The starting design was a 120-residue nanobody directed against a bacterial ferredoxin. Every structure and outcome described here was computed, and none came from measurement.

Target sequence: MNCNDNTAVFCDCKTTQTQEFCGNADDNIASNKKLSIELLAIDLSRCNRCIPTAKKLKKALEILRPVAQILGIELEYKETVVFSLEDAKEKALLSSPTIRINGHDTVQNVQESLCESCSSLTQNNIPIDCRDWYYKGKLYSYPPLPMLVEIILKALLNIDDLQPVSQKPLQELPANLMTYFENSLEKKSCG

Starting nanobody: EVQLVESGGGLVQPGGSLRLSCTTSTSSDNIFGMGWYRQAPGKQRELVASISDSGYTYYADSMKGRFTISRDNARNTVFLEMNNLTTEDTAVYYCNALVESEEPGPAYYWGQGTQVTVSS

Predicted starting complex, target first:
């Protein structure tokens, strides 16, 4: 700001007016492209599927942040706990957990299996399923790091084709999620 | 392979406070979440509180308002602050951790437990 006081020590490029513009550490030209990654889950406090998914996703983002930076793409990450049947409909949640990039579900097909930790959050331990992750011929209870890196890297490379969208609310939830919210032991809140 | 070491248990009078600690032998990079369970004589082991890698916490209903779980990632340590203790809180308190595993899914590891006794 003040080139004459302290802010100006690097602010005046003598080809223009201040050195601070030449000395600005921002090597990006101008970045207005954004890749927004959102994890949606019915629980992030006890679920032994959803919690590992969040950690692996954060790791993938850490690995790819320098790449995104060089490409002029801002990475944003948000975790969303879906706390009610109405919230799930509004957010169009089909399976827990779900990963969205710029509003698009990263995996369209839903495969699920018994999730004992989420079942334990219901009255009478009613069987509740969580999302399985299929990658290179194998099913995982949480996505392997290579799968997440591949998904995010593809999104970075195709950013111009990945227009932000908002999902339309569902009229009806899948039976698994309906059962969960109708029998949940306690109301959920953001962590 | 993963070791959990609890400390901070002991004898305390009703109305008193204790702070339990649990330190893991593995890096926080491999830990998805940690928690505290307890088991009183003749009773089933029950969840007290848990905290995930992202900082989400869970408390059993009977512990809300009296107990606080927290962690220090730099030291691979989780804490349980217990306030306003009653004789009904007398139990062995176990630390656990949900840890990345090469098996189909993550695995829980358990500490040996630390005794908490609330007695007038």
């Amino acid at each position: 700001m003040n080139c004459n006081d302290n802010t100006a020590v690097f602010c005046d490029c003598k080809t223009t007016q201040t050195q601070e513009f030449c000395g600005n550490a921002d090597d990006n030209i101008a970045s207005n492209k954004k890749l927004s990654i959102e994890l949606l889950a019915i629980d992030l406090s006890r679920c032994n599927r959803c919690i590992p998914t969040a950690k692996k996703l954060k790791k993938a983002l850490e690995i790819l942040r320098p790449v995104a930076q060089i490409l002029g793409i801002e990475l944003e990450y948000k975790e969303t706990v879906v706390f009610s049947l109405e919230d799930a409909k509004e957010k169009a949640l089909l399976s827990s957990p779900t990963i969205r990039i710029n509003g698009h579900d990263t995996v369209q097909n839903v495969q699920e299996s018994l999730c004992e930790s989420c079942s334990s959050l219901t009255q009478n331990n009613i069987p509740i399923d969580c999302r399985d992750w299929y990658y290179k011929g194998k099913l995982y209870s949480y996505p392997p790091l290579p799968m997440l890196v591949e998904i995010i890297l593809k999104a970075l490379l195709n950013i111009d084709d990945l227009q932000p969208v908002s999902q339309k609310p569902l009229q009806e939830l899948p039976a698994n999620l309906m059962t969960y919210f109708e029998n949940s032991l306690e109301k959920k809140s953001c962590g | 392979e993963v070791q959990l070491v609890e400390s901070g248990g002991g004898l305390v009078q009703p109305g008193g406070s204790l702070r339990l600690s649990c330190t893991t032998s593995t890096s926080s990079d491999n830990i998805f979440g940690m928690g505290w369970y307890r088991q009183a004589p003749g009773k089933q082991r029950e969840l007290v509180a848990s905290i995930s890698d992202s900082g989400y916490t869970y408390y059993a209903d009977s512990m809300k308002g009296r107990f606080t779980i927290s962690r220090d990632n730099a030291r691979n340590t989780v804490f349980l602050e217990m306030n306003n203790l009653t004789t009904e809180d007398t139990a062995v308190y176990y630390c656990n951790a949900l840890v990345e595993s090469e098996e189909p899914g993550p695995a829980y590891y358990w500490g040996q437990g630390t005794q908490v006794t609330v007695s007038s």

Residues are numbered sequentially along each chain, without an antibody numbering scheme. The nanobody sat across a target helix and its neighboring loops and strand. In CDR1, F32 lay against target P52, K55 and Y142. In CDR2, S50 and S52 hydrogen-bonded to the backbone of the target's L44–S45 loop, D53 formed salt bridges with target K55 and K58, and S54 and Y56 reached target E79. In CDR3, E100 paired with target K56 and P106 rested on target Y142. Each mutant was built from and compared with the best design so far, termed the reference.

## Mutant 1: S50L and E100G

S50L and E100G were examined together and were predicted to reduce binding sharply. Binder S50 had hydrogen-bonded to the backbone of target S45, and E100 had paired with target K56. Neither replacement side chain can make such bonds, but no reliable pose emerged to show which loss mattered.

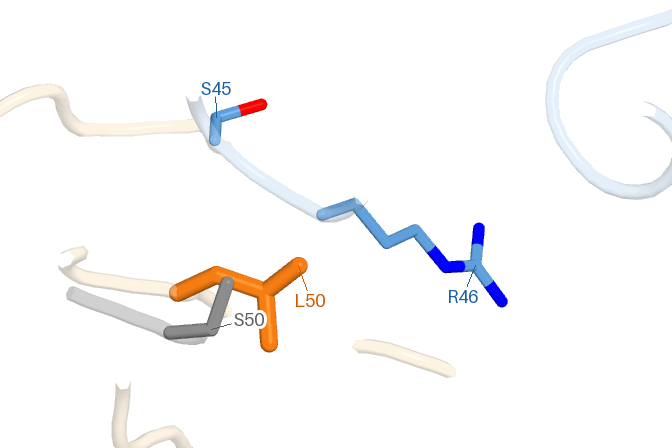
S50L beside target S45 and R46, with the old side chain gray, the new one orange and target residues blue. These views use one predicted model apiece and draw its polar contacts as dashes; the text follows the consensus of the predictions, so the two can differ.

## Mutant 2: G33A

Predicted affinity after G33A improved, and this mutant became the reference. Neither residue at this CDR1 position touched the target consistently, so contacts did not explain the gain. Alanine restricts the backbone more than glycine and may have steadied the loop beside binder F32.

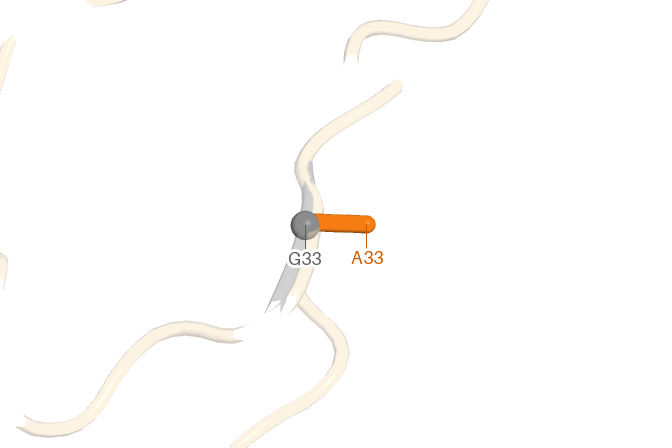
G33A, with no target residue near enough to be drawn.

## Mutant 3: D29V and F32I

The D29V/F32I mutant performed far worse than the reference in prediction. Binder D29 had only grazed target K55, and valine made no lasting contact. Isoleucine at 32 kept target P52 but exchanged K55 and Y142 for N48 and I51, and the pose shifted. A branched side chain may not span the surface that the ring covered.

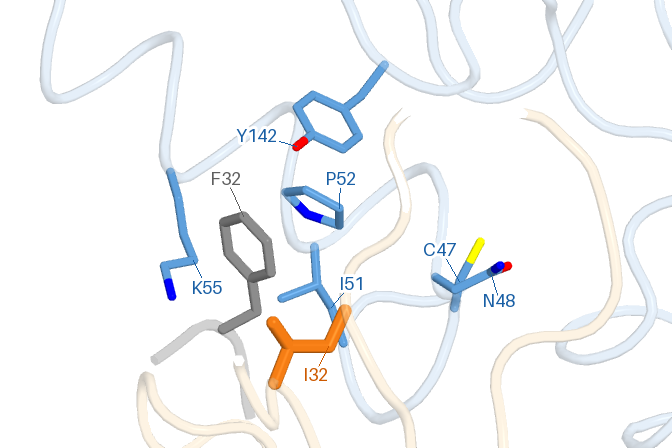
F32I with target N48, I51, P52, K55 and Y142.

## Mutant 4: S28G and Y56H

For S28G with Y56H, the computed change in binding was a decrease. Glycine preserved the backbone hydrogen bond to target K55. Histidine still lay against target L44 and S45 but no longer reached E79 or V81, and binder S52, D53 and S54 each lost a polar contact. The damage appeared to center on CDR2.

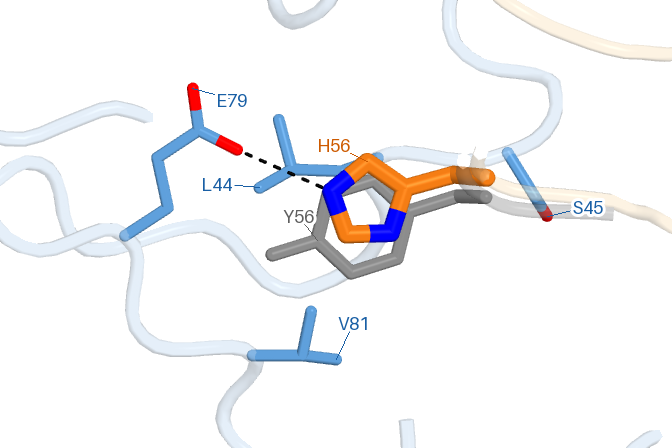
Y56H with target L44, S45, E79 and V81.

## Mutant 5: D29Q and Y56Q

A binder carrying D29Q and Y56Q was expected to lose much of its affinity. No dependable pose was obtained. Binder Y56 had covered target L44, S45 and V81 and bonded to E79, whereas D29 was peripheral. This made Y56Q the likelier cause, though it was not tested alone.

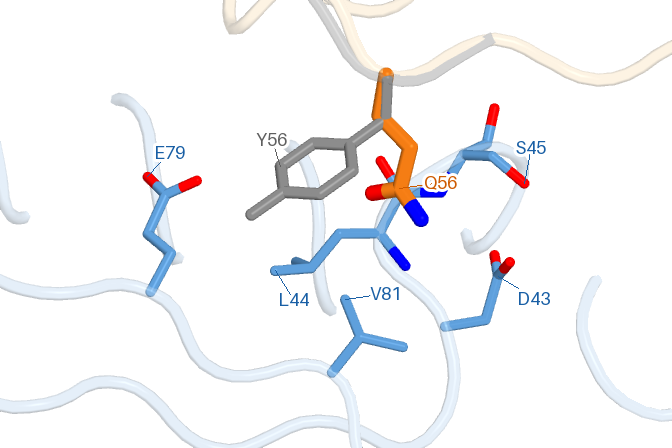
Y56Q, laid onto the earlier design's pose, with target L44, S45, E79 and V81.

## Mutant 6: S52N and D53E

Under S52N and D53E, modelled affinity went down steeply. Asparagine retained serine's contacts with target L44 and I51. Glutamate kept the salt bridge to target K58 but not to K55, while binder S54 and Y56 lost their hydrogen bonds to target E79. The longer side chains may have nudged CDR2 out of place.

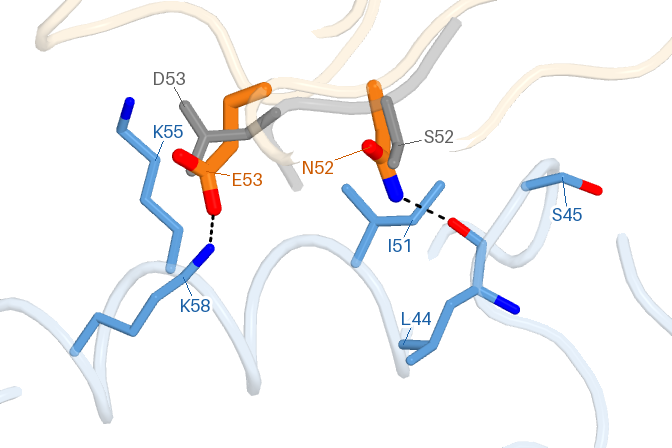
S52N and D53E with target L44, S45, I51, K55 and K58.

## Mutant 7: S52D

S52D was examined alone and was predicted to weaken binding severely, leaving no credible pose. The serine had sat against target I51 and hydrogen-bonded to the L44 backbone. A carboxylate is costly to bury beside a hydrocarbon side chain and cannot donate a hydrogen bond, which probably explained the result.

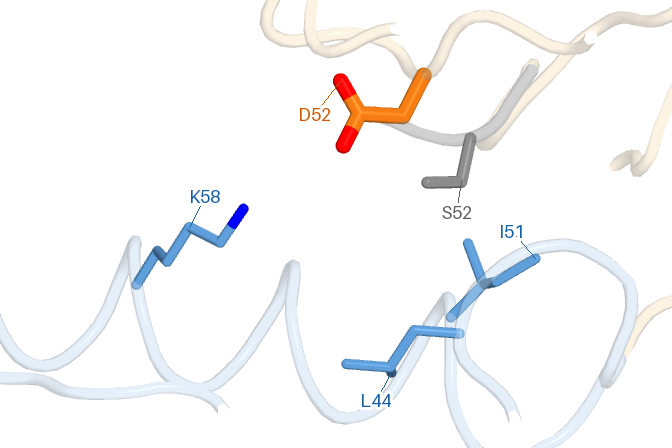
S52D with target L44, I51 and K58.

## Mutant 8: I31V, F32P, S50I and S54K

Predicted affinity after I31V, F32P, S50I and S54K was greatly reduced, and the pose could not be established. Binder I31 had bonded to target K55 through its backbone. The other substitutions removed the aromatic ring at 32, removed the hydroxyl facing target S45, and put a positive charge near target K58. Any of them could have contributed.

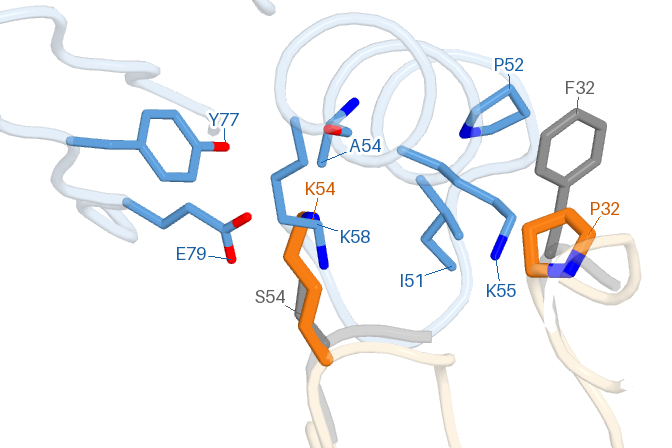
F32P and S54K, laid onto the earlier design's pose, with target I51, P52, K55, K58 and E79.

## Mutant 9: S52T

The S52T mutant performed on par with the reference in prediction and was not retained. Threonine gave up the bond to target L44 but packed against S45 as well as I51. Binder S50 switched its hydrogen bond from target S45 to R46, which framework Y37 also engaged. Position 52 thus seemed to accept a small, neutral hydroxyl side chain.

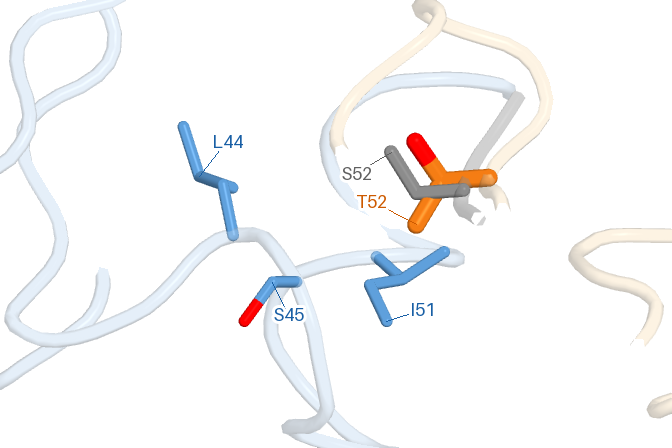
S52T with target L44, S45 and I51.

## Mutant 10: F32Q and P106G

For F32Q with P106G, the computed change in binding was a large decrease. Both original binder residues had rested on target Y142, and neither replacement did. Glutamine contacted target I51 and K55, glycine only brushed N48, and the nanobody shifted. Losing the nonpolar cover over target P52 and Y142 was a plausible cause.

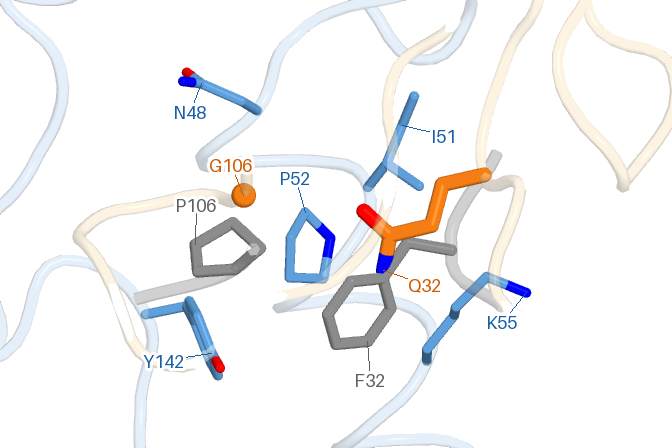
F32Q and P106G with target N48, I51, P52, K55 and Y142.

## Mutant 11: S50T and S54E

With S50T and S54E, the binder's affinity was expected to fall. Threonine kept the bond to the target S45 backbone. Binder S54 had hydrogen-bonded to target K58 and E79, whereas glutamate formed a salt bridge with K58 but brought a like charge near E79. Binder D53 lost its own bridge to K58, suggesting that the neighboring acids competed for that lysine.

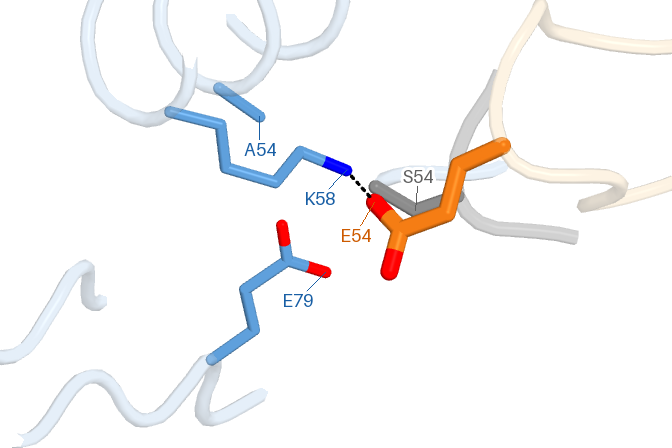
S54E with target A54, K58 and E79.

## Mutant 12: Y56N and G105W

Under Y56N and G105W, modelled affinity held about steady, and the reference was kept. Asparagine lost contact with target E79 and V81 but hydrogen-bonded to the L44 backbone. Tryptophan, like glycine, only skimmed target S141 and Y142, although binder P104 settled onto target Y140. These gains may have offset the losses, so tyrosine at 56 did not appear indispensable.

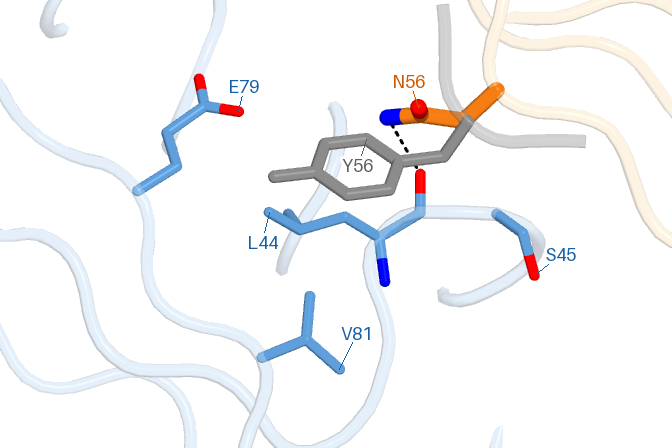
Y56N with target L44, S45, E79 and V81.

## Mutant 13: D53F and Y56R

D53F and Y56R, examined together, were predicted to enhance binding, and this mutant became the reference. Phenylalanine replaced the salt bridges with packing against target I51, A54, K55 and K58. Lysine has a long hydrocarbon stem, so this charged stretch of helix could also accommodate a ring. Arginine stayed against target L44 and S45 and formed a salt bridge with E79. Together these gains apparently outweighed the hydrogen bonds lost by binder S50, S52 and S54.

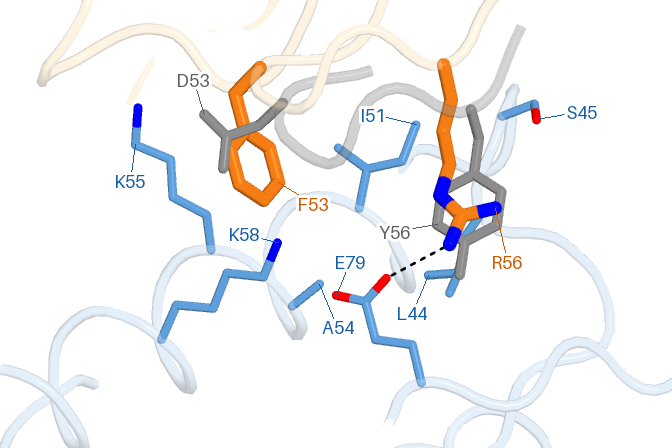
D53F and Y56R with target L44, S45, I51, A54, K55, K58 and E79.

## Mutant 14: S52T, S54D, Y58T and G105T

Predicted affinity after S52T, S54D, Y58T and G105T improved, and all were carried into the new reference. Binder T52 added packing on target S45. D54 formed a salt bridge with target K58 despite lying near E79, perhaps helped by the absence of a rival acid at 53. T58 kept target R46 but gave up S45 and L121. T105 packed against target S141, to which the binder P104 backbone now hydrogen-bonded. No single substitution could be credited.

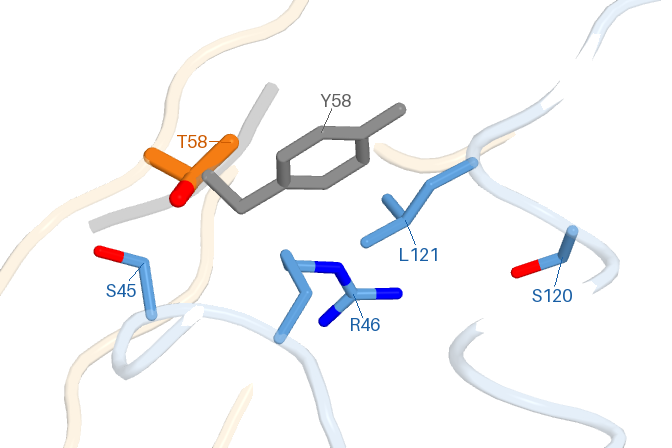
Y58T with target S45, R46, S120 and L121.

## Mutant 15: I31M

The I31M mutant performed about as well as the reference in prediction and was set aside. Both residues bonded to target K55 through the backbone, which probably explained why this exchange of hydrophobic side chains mattered little.

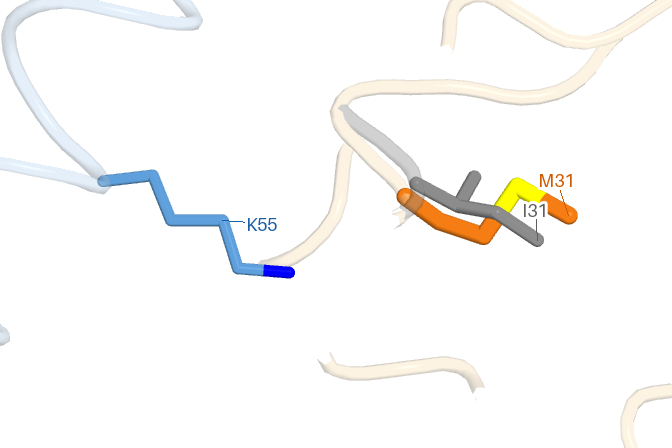
I31M with target K55.

## Mutant 16: F53P

For F53P, the computed change in binding was a large decrease. The ring had covered target I51, A54, K55 and K58, whereas proline scarcely reached K55. Binder D29 and I31 also lost their backbone bonds to K55. This single substitution suggested that F53 had become an anchor, although proline may also have distorted CDR2.

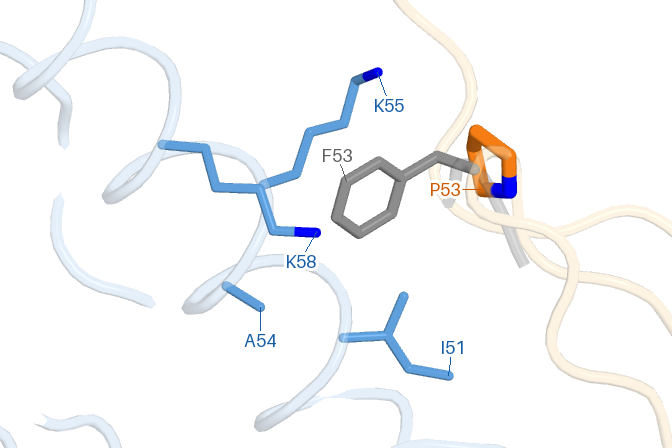
F53P with target I51, A54, K55 and K58.

## Mutant 17: F53L, S101N, T105F and Y108D

With F53L, S101N, T105F and Y108D, affinity was expected to drop sharply. Leucine retained only target K55 from the patch that phenylalanine had covered, and binder S50 lost target R46. In CDR3, position 105 still contacted target S141, while 101 and 108 remained marginal. Reduced coverage at 53 was the likeliest cause, though it was not isolated.

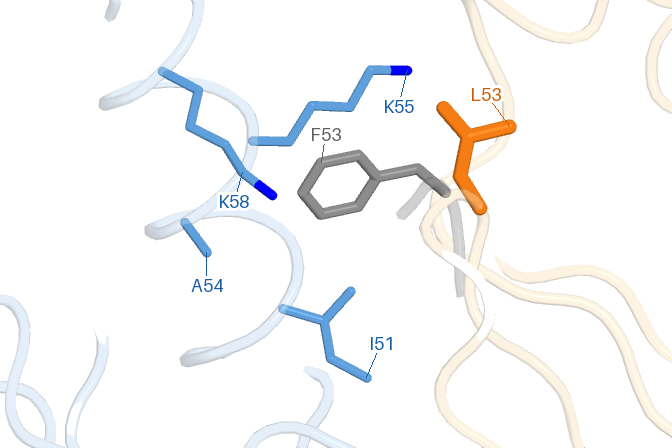
F53L with target I51, A54, K55 and K58.

## Mutant 18: T58Y and S101T

Under T58Y and S101T, modelled affinity was essentially unchanged, and the reference stood. The restored tyrosine packed against target R46 as threonine had, and binder position 101 still only grazed target Y142. Side-chain size at 58 therefore seemed unimportant.

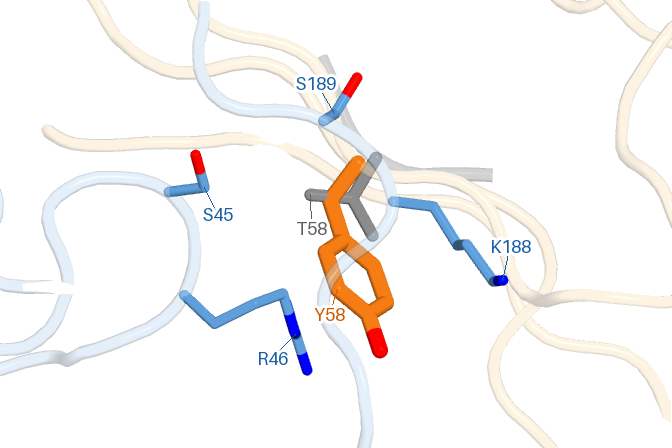
T58Y with target S45, R46, K188 and S189.

## What the predictions favored

The best design was mutant 14, which carried G33A, S52T, D53F, S54D, Y56R, Y58T and G105T. It had a confidently modelled interface and was predicted to bind far better than the starting nanobody.

Final sequence: EVQLVESGGGLVQPGGSLRLSCTTSTSSDNIFAMGWYRQAPGKQRELVASITFDGRTTYADSMKGRFTISRDNARNTVFLEMNNLTTEDTAVYYCNALVESEEPTPAYYWGQGTQVTVSS

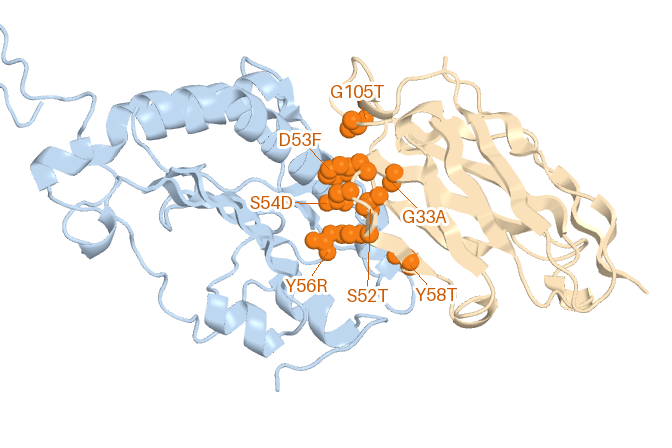
The final complex, with the target pale blue, the binder pale orange and side chains that differ from the start shown as orange spheres.

The predictions favored aromatic cover of the target helix, with binder F32 over target P52, K55 and Y142 and binder F53 over target I51, A54, K55 and K58. CDR1 also held target K55 through its backbone, and alanine was preferred to glycine at binder position 33. Around this core, binder R56, D54 and E100 paired with target E79, K58 and K56, respectively, although none was tested alone. Small hydroxyl side chains suited binder positions 50 and 52, facing target S45, R46 and I51, while binder residues 104–106 lay along target Y140–Y142. Binder positions 31, 58 and 101 tolerated some variation.

The predictions argued against aspartate at binder position 52 and against replacing F53 with proline. On the weaker evidence of combined substitutions, they also disfavored losing the ring at 32, leucine at 53, bulky hydrophobic residues at 50, and adjacent acids at 53 and 54.